Shaping a nanobody interface against a Roseovarius DUF6455 protein

A largely helical surface that mixes acidic side chains with alanines and larger aliphatic groups poses a double problem: a binder has to accommodate the charges while fitting closely over the nonpolar patches. The site studied here presented such a surface, on a DUF6455 domain-containing protein from Roseovarius, and the binder was a 122-residue nanobody. All structures and effects described were computed, with each predicted complex scored at its interface, and none was measured.

Target sequence: MPDVTPLGHPRHHYWLVQGMARATGLDLPGAVREGRLGLHDWADIVHHCRSCAGAGWCDQWLAGDPHVTSPPRTCRNRAALAALKIEQELAKA

Starting nanobody: QVQLQESGGGLVQAGGSLRLSCAASGNTSSIKIMGWYRQAPGKEREFVAGIARDGKTGYADSVKGRFTISRDNAKNTVYLQMNSLKPEDTAVYYCAVILERTRSYADEFLYWGQGTQVTVSS

Here is the predicted structure of the unmutated complex.
Amino acid sequence: MPDVTPLGHPRHHYWLVQGMARATGLDLPGAVREGRLGLHDWADIVHHCRSCAGAGWCDQWLAGDPHVTSPPRTCRNRAALAALKIEQELAKA
Amino acid sequence: QVQLQESGGGLVQAGGSLRLSCAASGNTSSIKIMGWYRQAPGKEREFVAGIARDGKTGYADSVKGRFTISRDNAKNTVYLQMNSLKPEDTAVYYCAVILERTRSYADEFLYWGQGTQVTVSS
């Protein structure tokens, strides 16, 4: 049987997604607790990150402990994280 | 697929007001959230305001108390009333729409307008 095209390691990209959320002020654990982000949706975000060719660049950028208002344009999850950020701001009301 | 049409931008003196509009068309029955982002030259696009289908609103700290978001669900249109404008509010303002997710994150669920320029002179 043909092999599936390899994706990045799940544990590594799990931490990349959380690091990107932290850098942009997004509380992903809170989104899960409050039902704004389901477990399936979480898995999709991590899976999408695993298809990214730029994990090394992302590692180095996150190591600088950045604090920005939105994900860099190179992030495969920038749309998903932007949507979650809007939902988080709505929840503060 | 959703198309967004922004309007209402322009040039205004500091302390003045503008009202932005964004009409959504196409497959609009699944719209969950409508909102506004802005991008100043040389800066990253930043959240301004959002409004959910049920009327719940959220604002960036920098605009709270000065900007008011509202929506007309019958017209699928979102409005941003911008009062007490400051030169630092100068930016291209983008309408954003988030759909209810019924599919994986592989499908497009966040749509952007083409933007409308707001310029606030001192």

Numbering runs sequentially along each chain and follows no antibody scheme. In the starting model, the binder's CDR1 and framework lay against the target helix bearing Ile86 to Leu90, while CDR3 reached the target's Ala79, Ala80, Ala83, Asp41 and Asp44. Every change was made to the binder, and each variant was built on and compared with the best design so far, called the incumbent.

The first variant changed arginine 101 to valine and tyrosine 105 to glutamine in CDR3. The arginine had formed a salt bridge with the target's Asp41, and the tyrosine had packed on its Asp44. The variant was predicted to bind worse and yielded no reliable model of the complex. Losing a positive charge beside acidic residues may have contributed, although the changes were not separated.

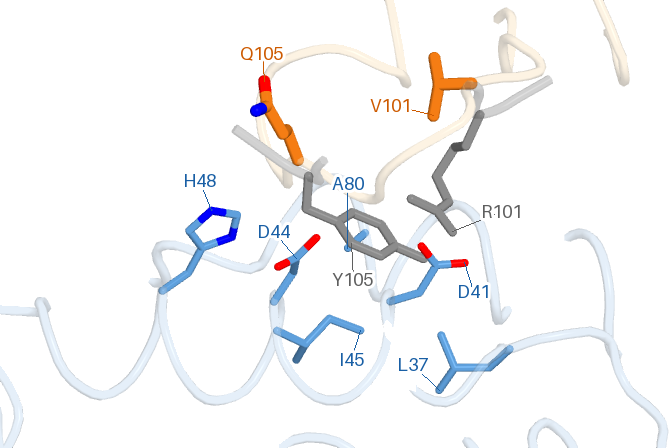
Arginine 101 to valine and tyrosine 105 to glutamine near the target's Asp41 and Asp44, with old side chains gray, new ones orange and target residues blue. Only one of the repeated predictions is pictured each time, with dashes for its possible hydrogen bonds; the discussion ignores those that don't recur across predictions.

The second combined lysine 56 to phenylalanine, glycine 58 to leucine and tyrosine 105 to arginine. The two CDR2 residues had only grazed the target around Leu90, and Tyr105 had rested on the target's Asp44. This combination also came out behind in the prediction. Its placement was uncertain, leaving crowding by the larger CDR2 side chains as only a possible cause.

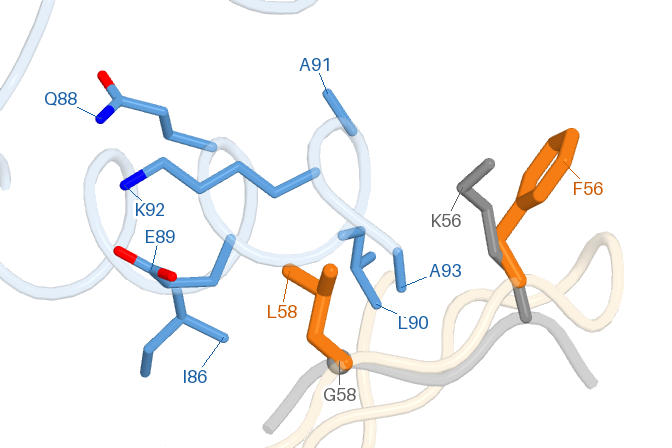
Glycine 58 to leucine and lysine 56 to phenylalanine beside the target's Glu89, Leu90 and Ala93.

Next came isoleucine 98 to valine, at a CDR3 position that had packed on the target's Ala83 and Ile86. The change was predicted to be strongly advantageous, and this variant became the incumbent. Val98 kept only the Ala83 contact, but the framework gained packing: Tyr37 on the target's Ala82, Glu44 on its Val68 and Glu46 on its Thr69. Removing one methylene group probably let the nanobody settle more closely against the target.

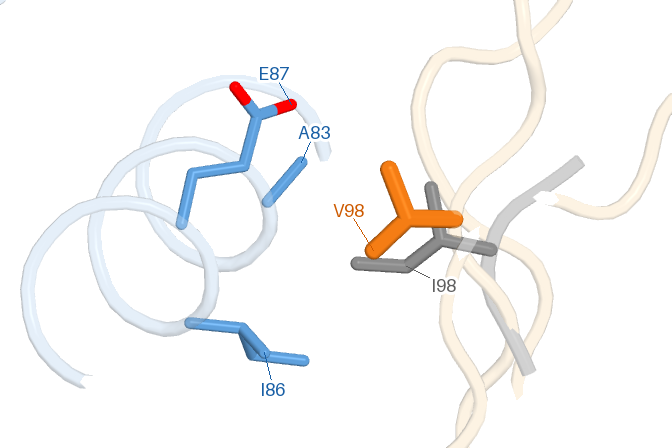
Isoleucine 98 to valine with the target's Ala83, Ile86 and Glu87.

Arginine 101 to histidine altered a residue that by then formed salt bridges with both Asp41 and Asp44 of the target. The variant was far inferior by the score. His101 scarcely reached Asp41, and framework contacts with the target's Ala82, Val68 and Thr69 disappeared. Histidine is shorter and mostly neutral, so it probably could not replace arginine as an anchor on the acidic pair.

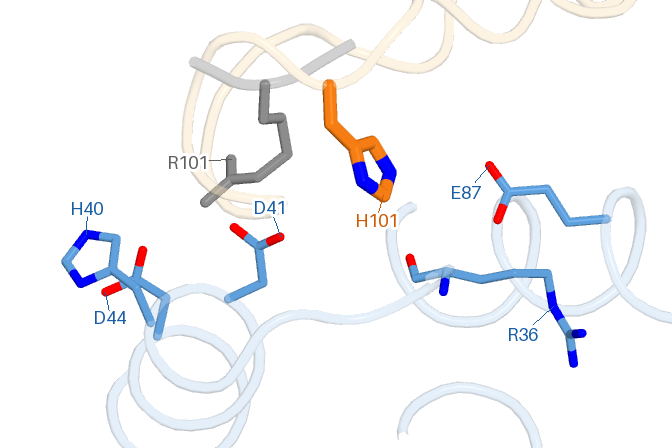
Arginine 101 to histidine among the target's His40, Asp41 and Asp44.

Isoleucine 51 to leucine rearranged a CDR2 side chain that had just brushed the target's Leu90. The result was a poorer predicted binder. Leu51 remained marginal, while Tyr37 lost its hold on the target's Ala82 and Phe47 left its Lys85, despite new contacts from Lys56 and Tyr105. The effect was presumably indirect, perhaps through the way residue 51 supports its loop.

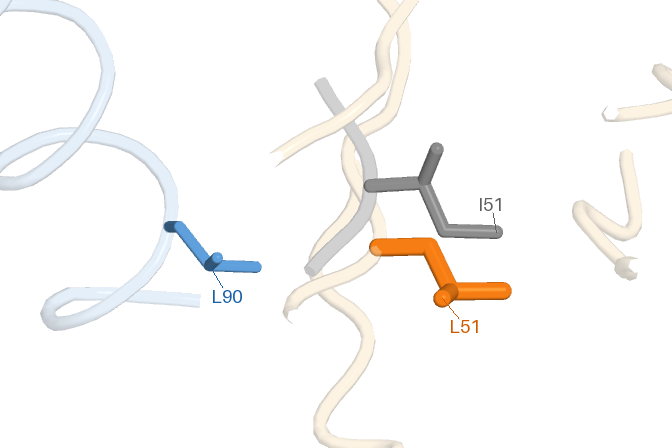
Isoleucine 51 to leucine near the target's Leu90.

The sixth variant carried glycine 58 to lysine, arginine 103 to tyrosine and serine 104 to glycine. Gly58 had lain lightly against the target's Glu89, Leu90 and Ala93, Ser104 had grazed its His40, and Arg103 had made no consistent contact. Together the changes were predicted to be severely damaging. Lys58 packed on Leu90 and Arg101 acquired new partners, but the framework lost the target's Ala82 and Val68. The binder appeared to have shifted, though no single change could be blamed.

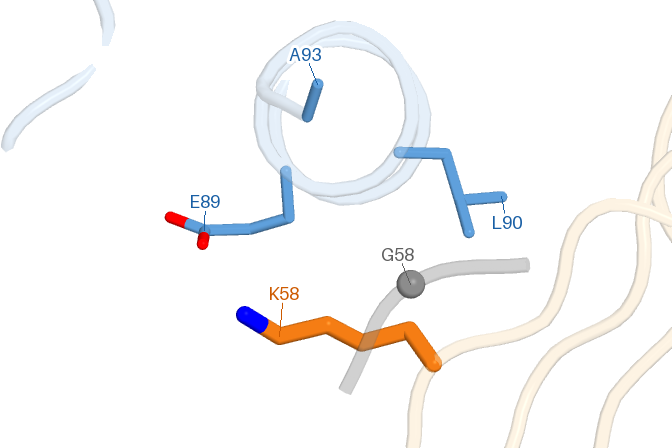
Glycine 58 to lysine beside the target's Glu89, Leu90 and Ala93.

Glycine 50 to threonine and isoleucine 51 to valine were then paired with leucine 110 to glutamate. The first two positions had been at the fringe of the target's Leu90, whereas Leu110 in CDR3 had covered its Ala79, Ala82 and Ala83. The variant was predicted to bind much worse, and no dependable pose emerged. Burying a carboxylate against alanines would be costly, which made Glu110 a plausible but unproven cause.

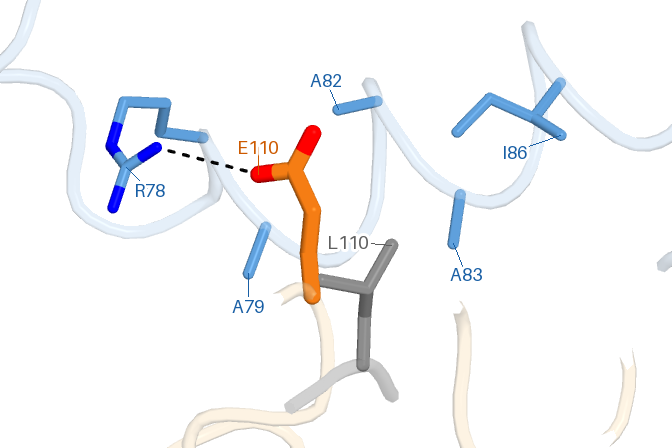
Leucine 110 to glutamate facing the target's Ala79, Ala82 and Ala83.

Another variant changed isoleucine 51 to tyrosine, threonine 57 to tryptophan and tyrosine 59 to lysine, all CDR2 residues with only glancing contacts around the target's Glu89, Leu90 and Ala93. It fell far behind in the prediction. None of the new side chains packed firmly, and framework contacts with the target's Ala82 and Val68 were lost. The added aromatic bulk seemed to bring no useful contact in return.

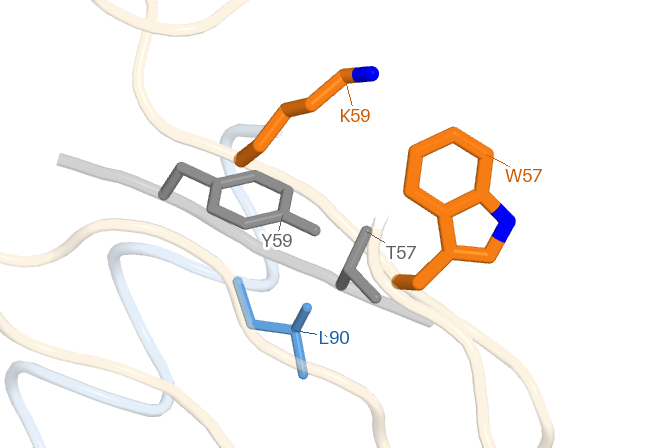
Threonine 57 to tryptophan and tyrosine 59 to lysine near the target's Leu90.

Threonine 57 to alanine, made alone, shortened a side chain that had skimmed the target's Leu90 and Ala93. It was predicted to be tolerated, with essentially no difference, and the incumbent stayed. Ala57 made the same faint contacts, suggesting that the threonine hydroxyl had contributed little.

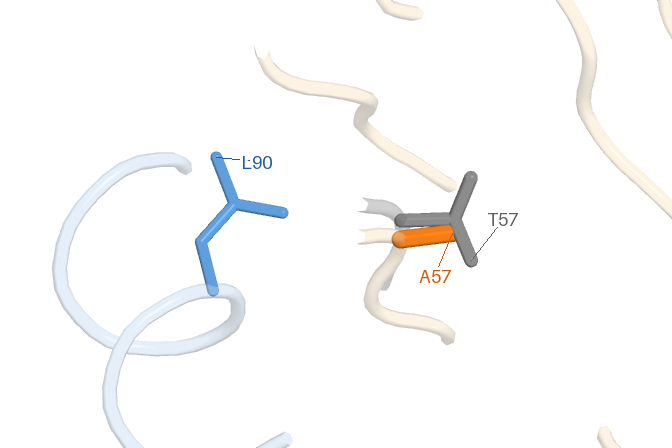
Threonine 57 to alanine near the target's Leu90.

The tenth variant combined valine 98 to isoleucine with aspartate 107 to asparagine. Val98 had packed on the target's Ala83, and Asp107 had lacked a stable partner. This was a much poorer predicted binder. Ile98 regained the target's Ile86 and Asn107 touched the target only lightly, but Tyr37 lost its packing and backbone hydrogen bond to the target's Ala82. This mirrored the third variant and supported the inference that isoleucine here held the framework away.

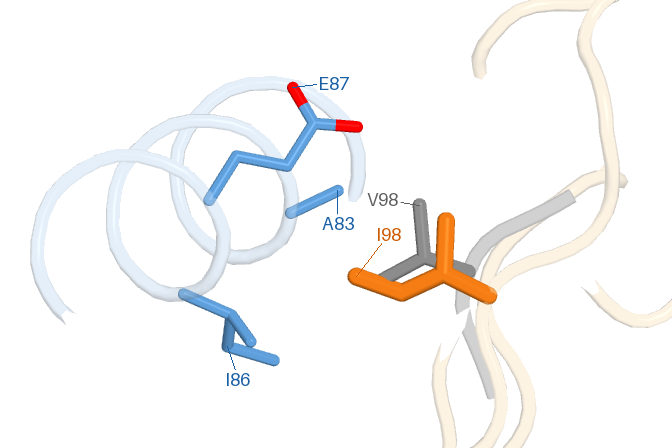
Valine 98 to isoleucine with the target's Ala83, Ile86 and Glu87.

Arginine 103 to serine, phenylalanine 109 to tyrosine and leucine 110 to phenylalanine followed, all in CDR3. Arg103 had been free of steady contacts, Phe109 had packed on the target's Asp41, Asp44, Ile45 and Ala80, and Leu110 on its Ala79, Ala82 and Ala83. The variant was inferior by the score. Phe110 retained those alanines, but Tyr109 only grazed Ala80 and Ala83. Residues 104 to 106 gained contacts as the framework lost some. The tyrosine hydroxyl may have fitted poorly between the target's helices, though it was not tested alone.

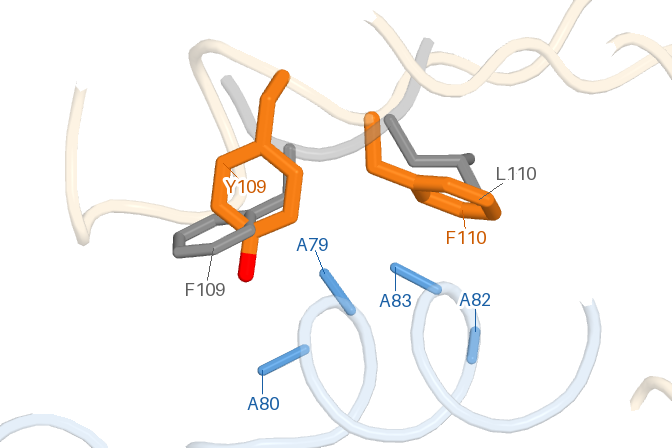
Phenylalanine 109 to tyrosine and leucine 110 to phenylalanine by the target's Ala79, Ala80, Ala82 and Ala83, with the old binder superposed on the new pose.

The twelfth variant changed threonine 57 to alanine, glycine 58 to alanine and alanine 106 to tyrosine. The CDR2 pair had made slight contact around the target's Leu90, and Ala106 had made none consistently. The variant came out ahead in the prediction and became the incumbent, carrying all three changes forward. Ala58 packed on the target's Glu89 and Leu90, and Lys56 gained a hydrogen bond to the backbone of its Ala93. Since Ala57 had been neutral alone and Tyr106 found no steady partner, a methyl group filling space at position 58 was the likeliest explanation, although it was not isolated.

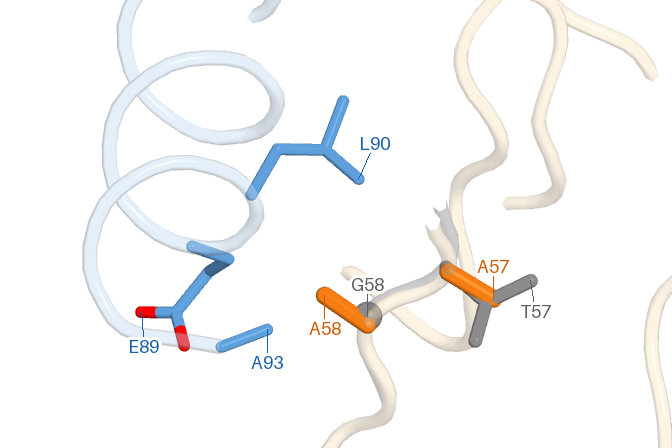
Glycine 58 to alanine and threonine 57 to alanine against the target's Glu89, Leu90 and Ala93.

Isoleucine 33 to arginine in CDR1 was then combined with phenylalanine 109 to tryptophan. Ile33 had packed on the target's Ile86, Glu87 and Leu90, and Phe109 on its Asp41, Asp44, Ile45 and Ala80. The pair was predicted to bind better, and both changes passed into the new incumbent. Arg33 preserved the packing, as its aliphatic stem would allow, and added a salt bridge to Glu87. Trp109 gave up Asp44 but extended onto the target's Ala79, Ala83 and Leu84, while Leu110 relinquished Ala79. Either the added charge or the broader ring, or both, could have supplied the gain.

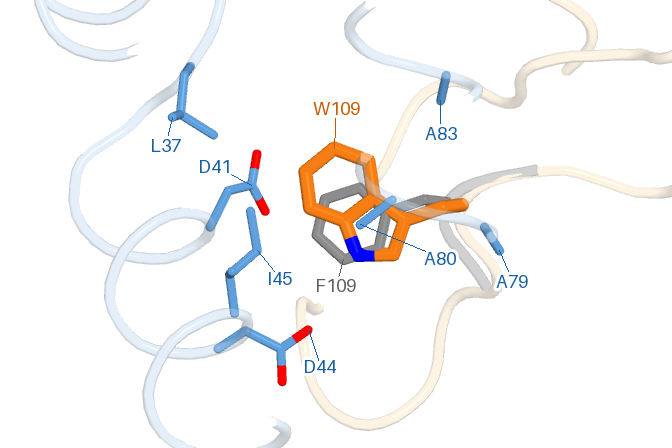
Phenylalanine 109 to tryptophan among the target's Asp41, Ile45, Ala79, Ala80 and Ala83.

Serine 104 to leucine affected a CDR3 residue that had only brushed the target's Asp44. The prediction was about level, so the change was not kept. Leu104 made no lasting contact, and its nonpolar surface apparently had nothing to pack against.

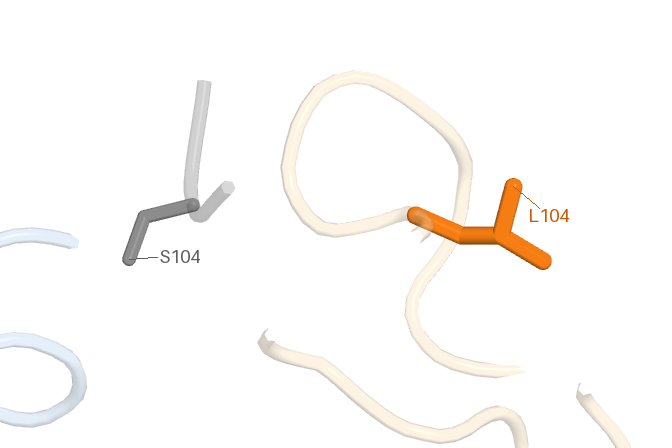
Serine 104 to leucine, with the old binder superposed on the new pose and no target residue near enough to be drawn.

The next variant joined alanine 58 to glutamine with serine 104 to glycine. Ala58 had packed on the target's Glu89 and Leu90, while Ser104 had been peripheral to its Asp44. The changes were predicted to be highly damaging, and the complex could not be modelled with confidence. Glutamine may have been too long for the space at position 58, although a more flexible CDR3 could also have mattered.

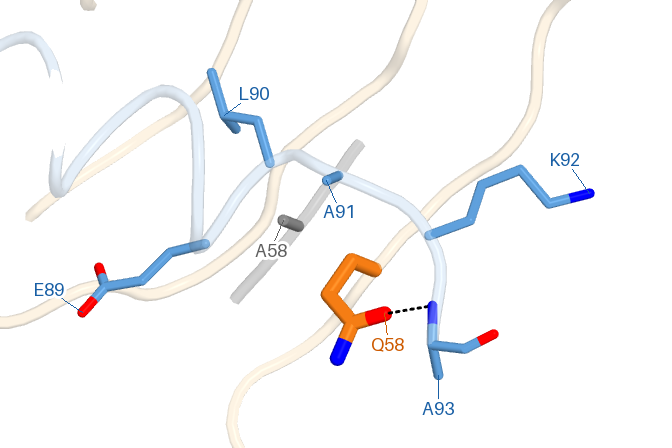
Alanine 58 to glutamine beside the target's Glu89, Leu90 and Ala93.

Alanine 58 to glycine and tryptophan 109 to phenylalanine restored two starting residues. Ala58 had rested on the target's Glu89 and Leu90, and Trp109 had spanned from its Asp41 and Ile45 across to Leu84. The variant came out behind in the prediction. Gly58 made only faint contact, Phe109 packed on just Ala79 and Ala80, and Leu110 exchanged the target's Ala82 and Ala83 for Ala79. Both smaller residues seemed to leave space unfilled, but their shares were unresolved.

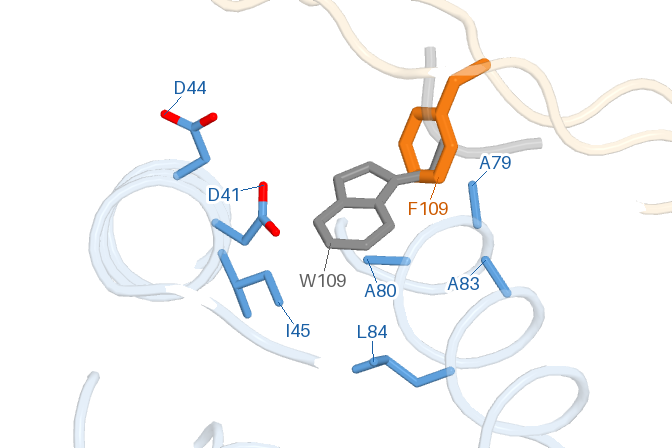
Tryptophan 109 to phenylalanine with the target's Asp41, Ile45, Ala79, Ala80, Ala83 and Leu84.

A further variant carried arginine 33 to lysine, isoleucine 51 to tyrosine and arginine 101 to asparagine. Arg33 had packed on the target's Ile86, Glu87 and Leu90 and paired with Glu87, Ile51 had grazed Leu90, and Arg101 had bridged the target's Asp41 and Asp44. It was predicted to bind worse. Lys33 kept the salt bridge but lost Ile86, Tyr51 stayed marginal, and Asn101 hydrogen-bonded to Asp41 in place of the salt bridges. Weaker charge pairing and reduced packing may both have contributed.

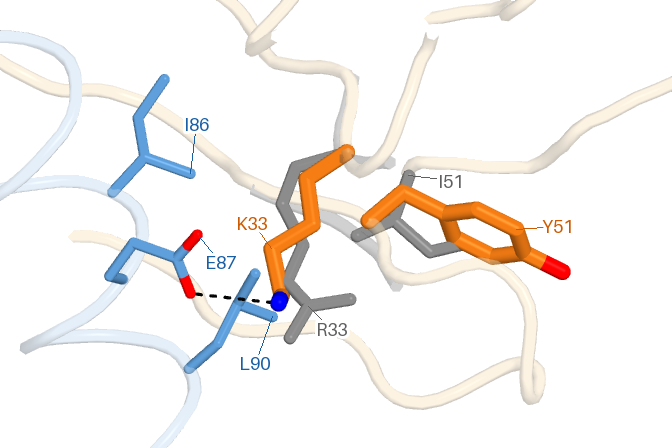
Arginine 33 to lysine and isoleucine 51 to tyrosine near the target's Ile86, Glu87 and Leu90.

Isoleucine 51 to valine, alanine 58 to isoleucine and arginine 101 to serine were also tried together. The original residues had, respectively, brushed the target's Leu90, packed on its Glu89 and Leu90, and paired with its Asp41 and Asp44. The variant was greatly inferior by the score and had no trustworthy pose. Bulk at position 58 and loss of charge at 101 had each featured in earlier setbacks, but could not be disentangled here.

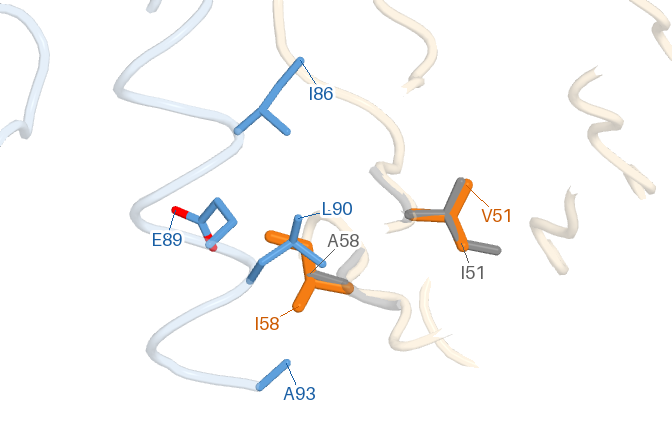
Alanine 58 to isoleucine and isoleucine 51 to valine by the target's Ile86, Glu89 and Leu90, with the variant superposed on the earlier design's pose.

Alanine 52 to glycine removed a CDR2 methyl group at the edge of the target's Leu90. It was predicted to be tolerated without appreciable gain or loss, and the incumbent was retained. Gly52 remained in faint contact with Leu90, suggesting that the methyl group had done little.

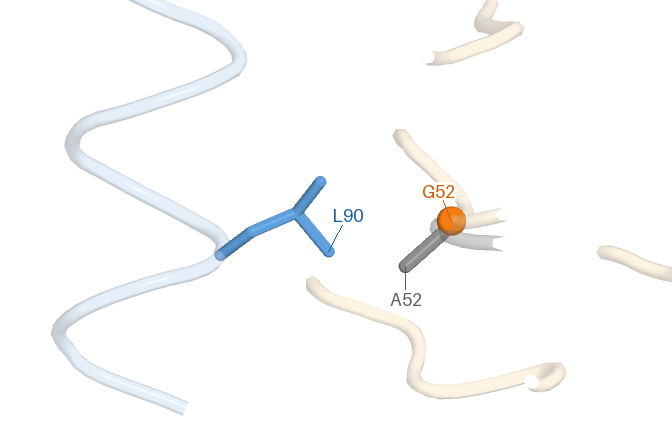
Alanine 52 to glycine near the target's Leu90.

The best design overall was the thirteenth variant, which differed from the start by Arg33, Ala57, Ala58, Val98, Tyr106 and Trp109. It was predicted to bind far better than the starting nanobody, and its interface was modelled with confidence.

Final nanobody: QVQLQESGGGLVQAGGSLRLSCAASGNTSSIKRMGWYRQAPGKEREFVAGIARDGKAAYADSVKGRFTISRDNAKNTVYLQMNSLKPEDTAVYYCAVVLERTRSYYDEWLYWGQGTQVTVSS

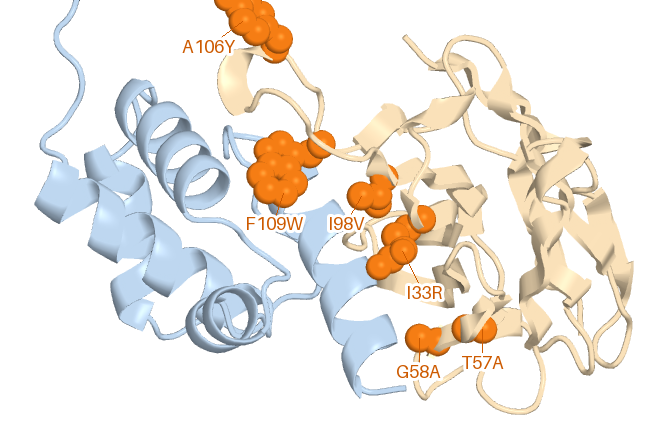
The whole final complex, with the target pale blue, the binder pale orange and side chains that differ from the start shown as orange spheres.

The predictions favored a binder that covered the target's nonpolar helical face and placed positive charges at its acidic edges. They favored Arg101 against the target's Asp41 and Asp44, with Lys32 and Arg33 against its Glu87. Between these, the preferred design set a broad aromatic ring, Trp109, over the target's Ile45, Ala80 and Leu84, and a nonpolar Leu110 on its Ala82 and Ala83. Small residues were favored where the fit appeared tight: valine at 98, the only gain traced to a single change, and probably alanine at 58. The framework also carried the modelled interface, with Tyr37 and Phe47 on the target's helix from Ala82 to Glu89 and residues 44 to 46 on its loop from Val68 to Ser70. Binder positions 52, 57 and 104 accepted the single changes tried. The predictions argued against isoleucine at 98, leucine at 51 and replacing Arg101 and, less directly because they came with other changes, against side chains larger than alanine at 58, tyrosine at 109 and a carboxylate at 110.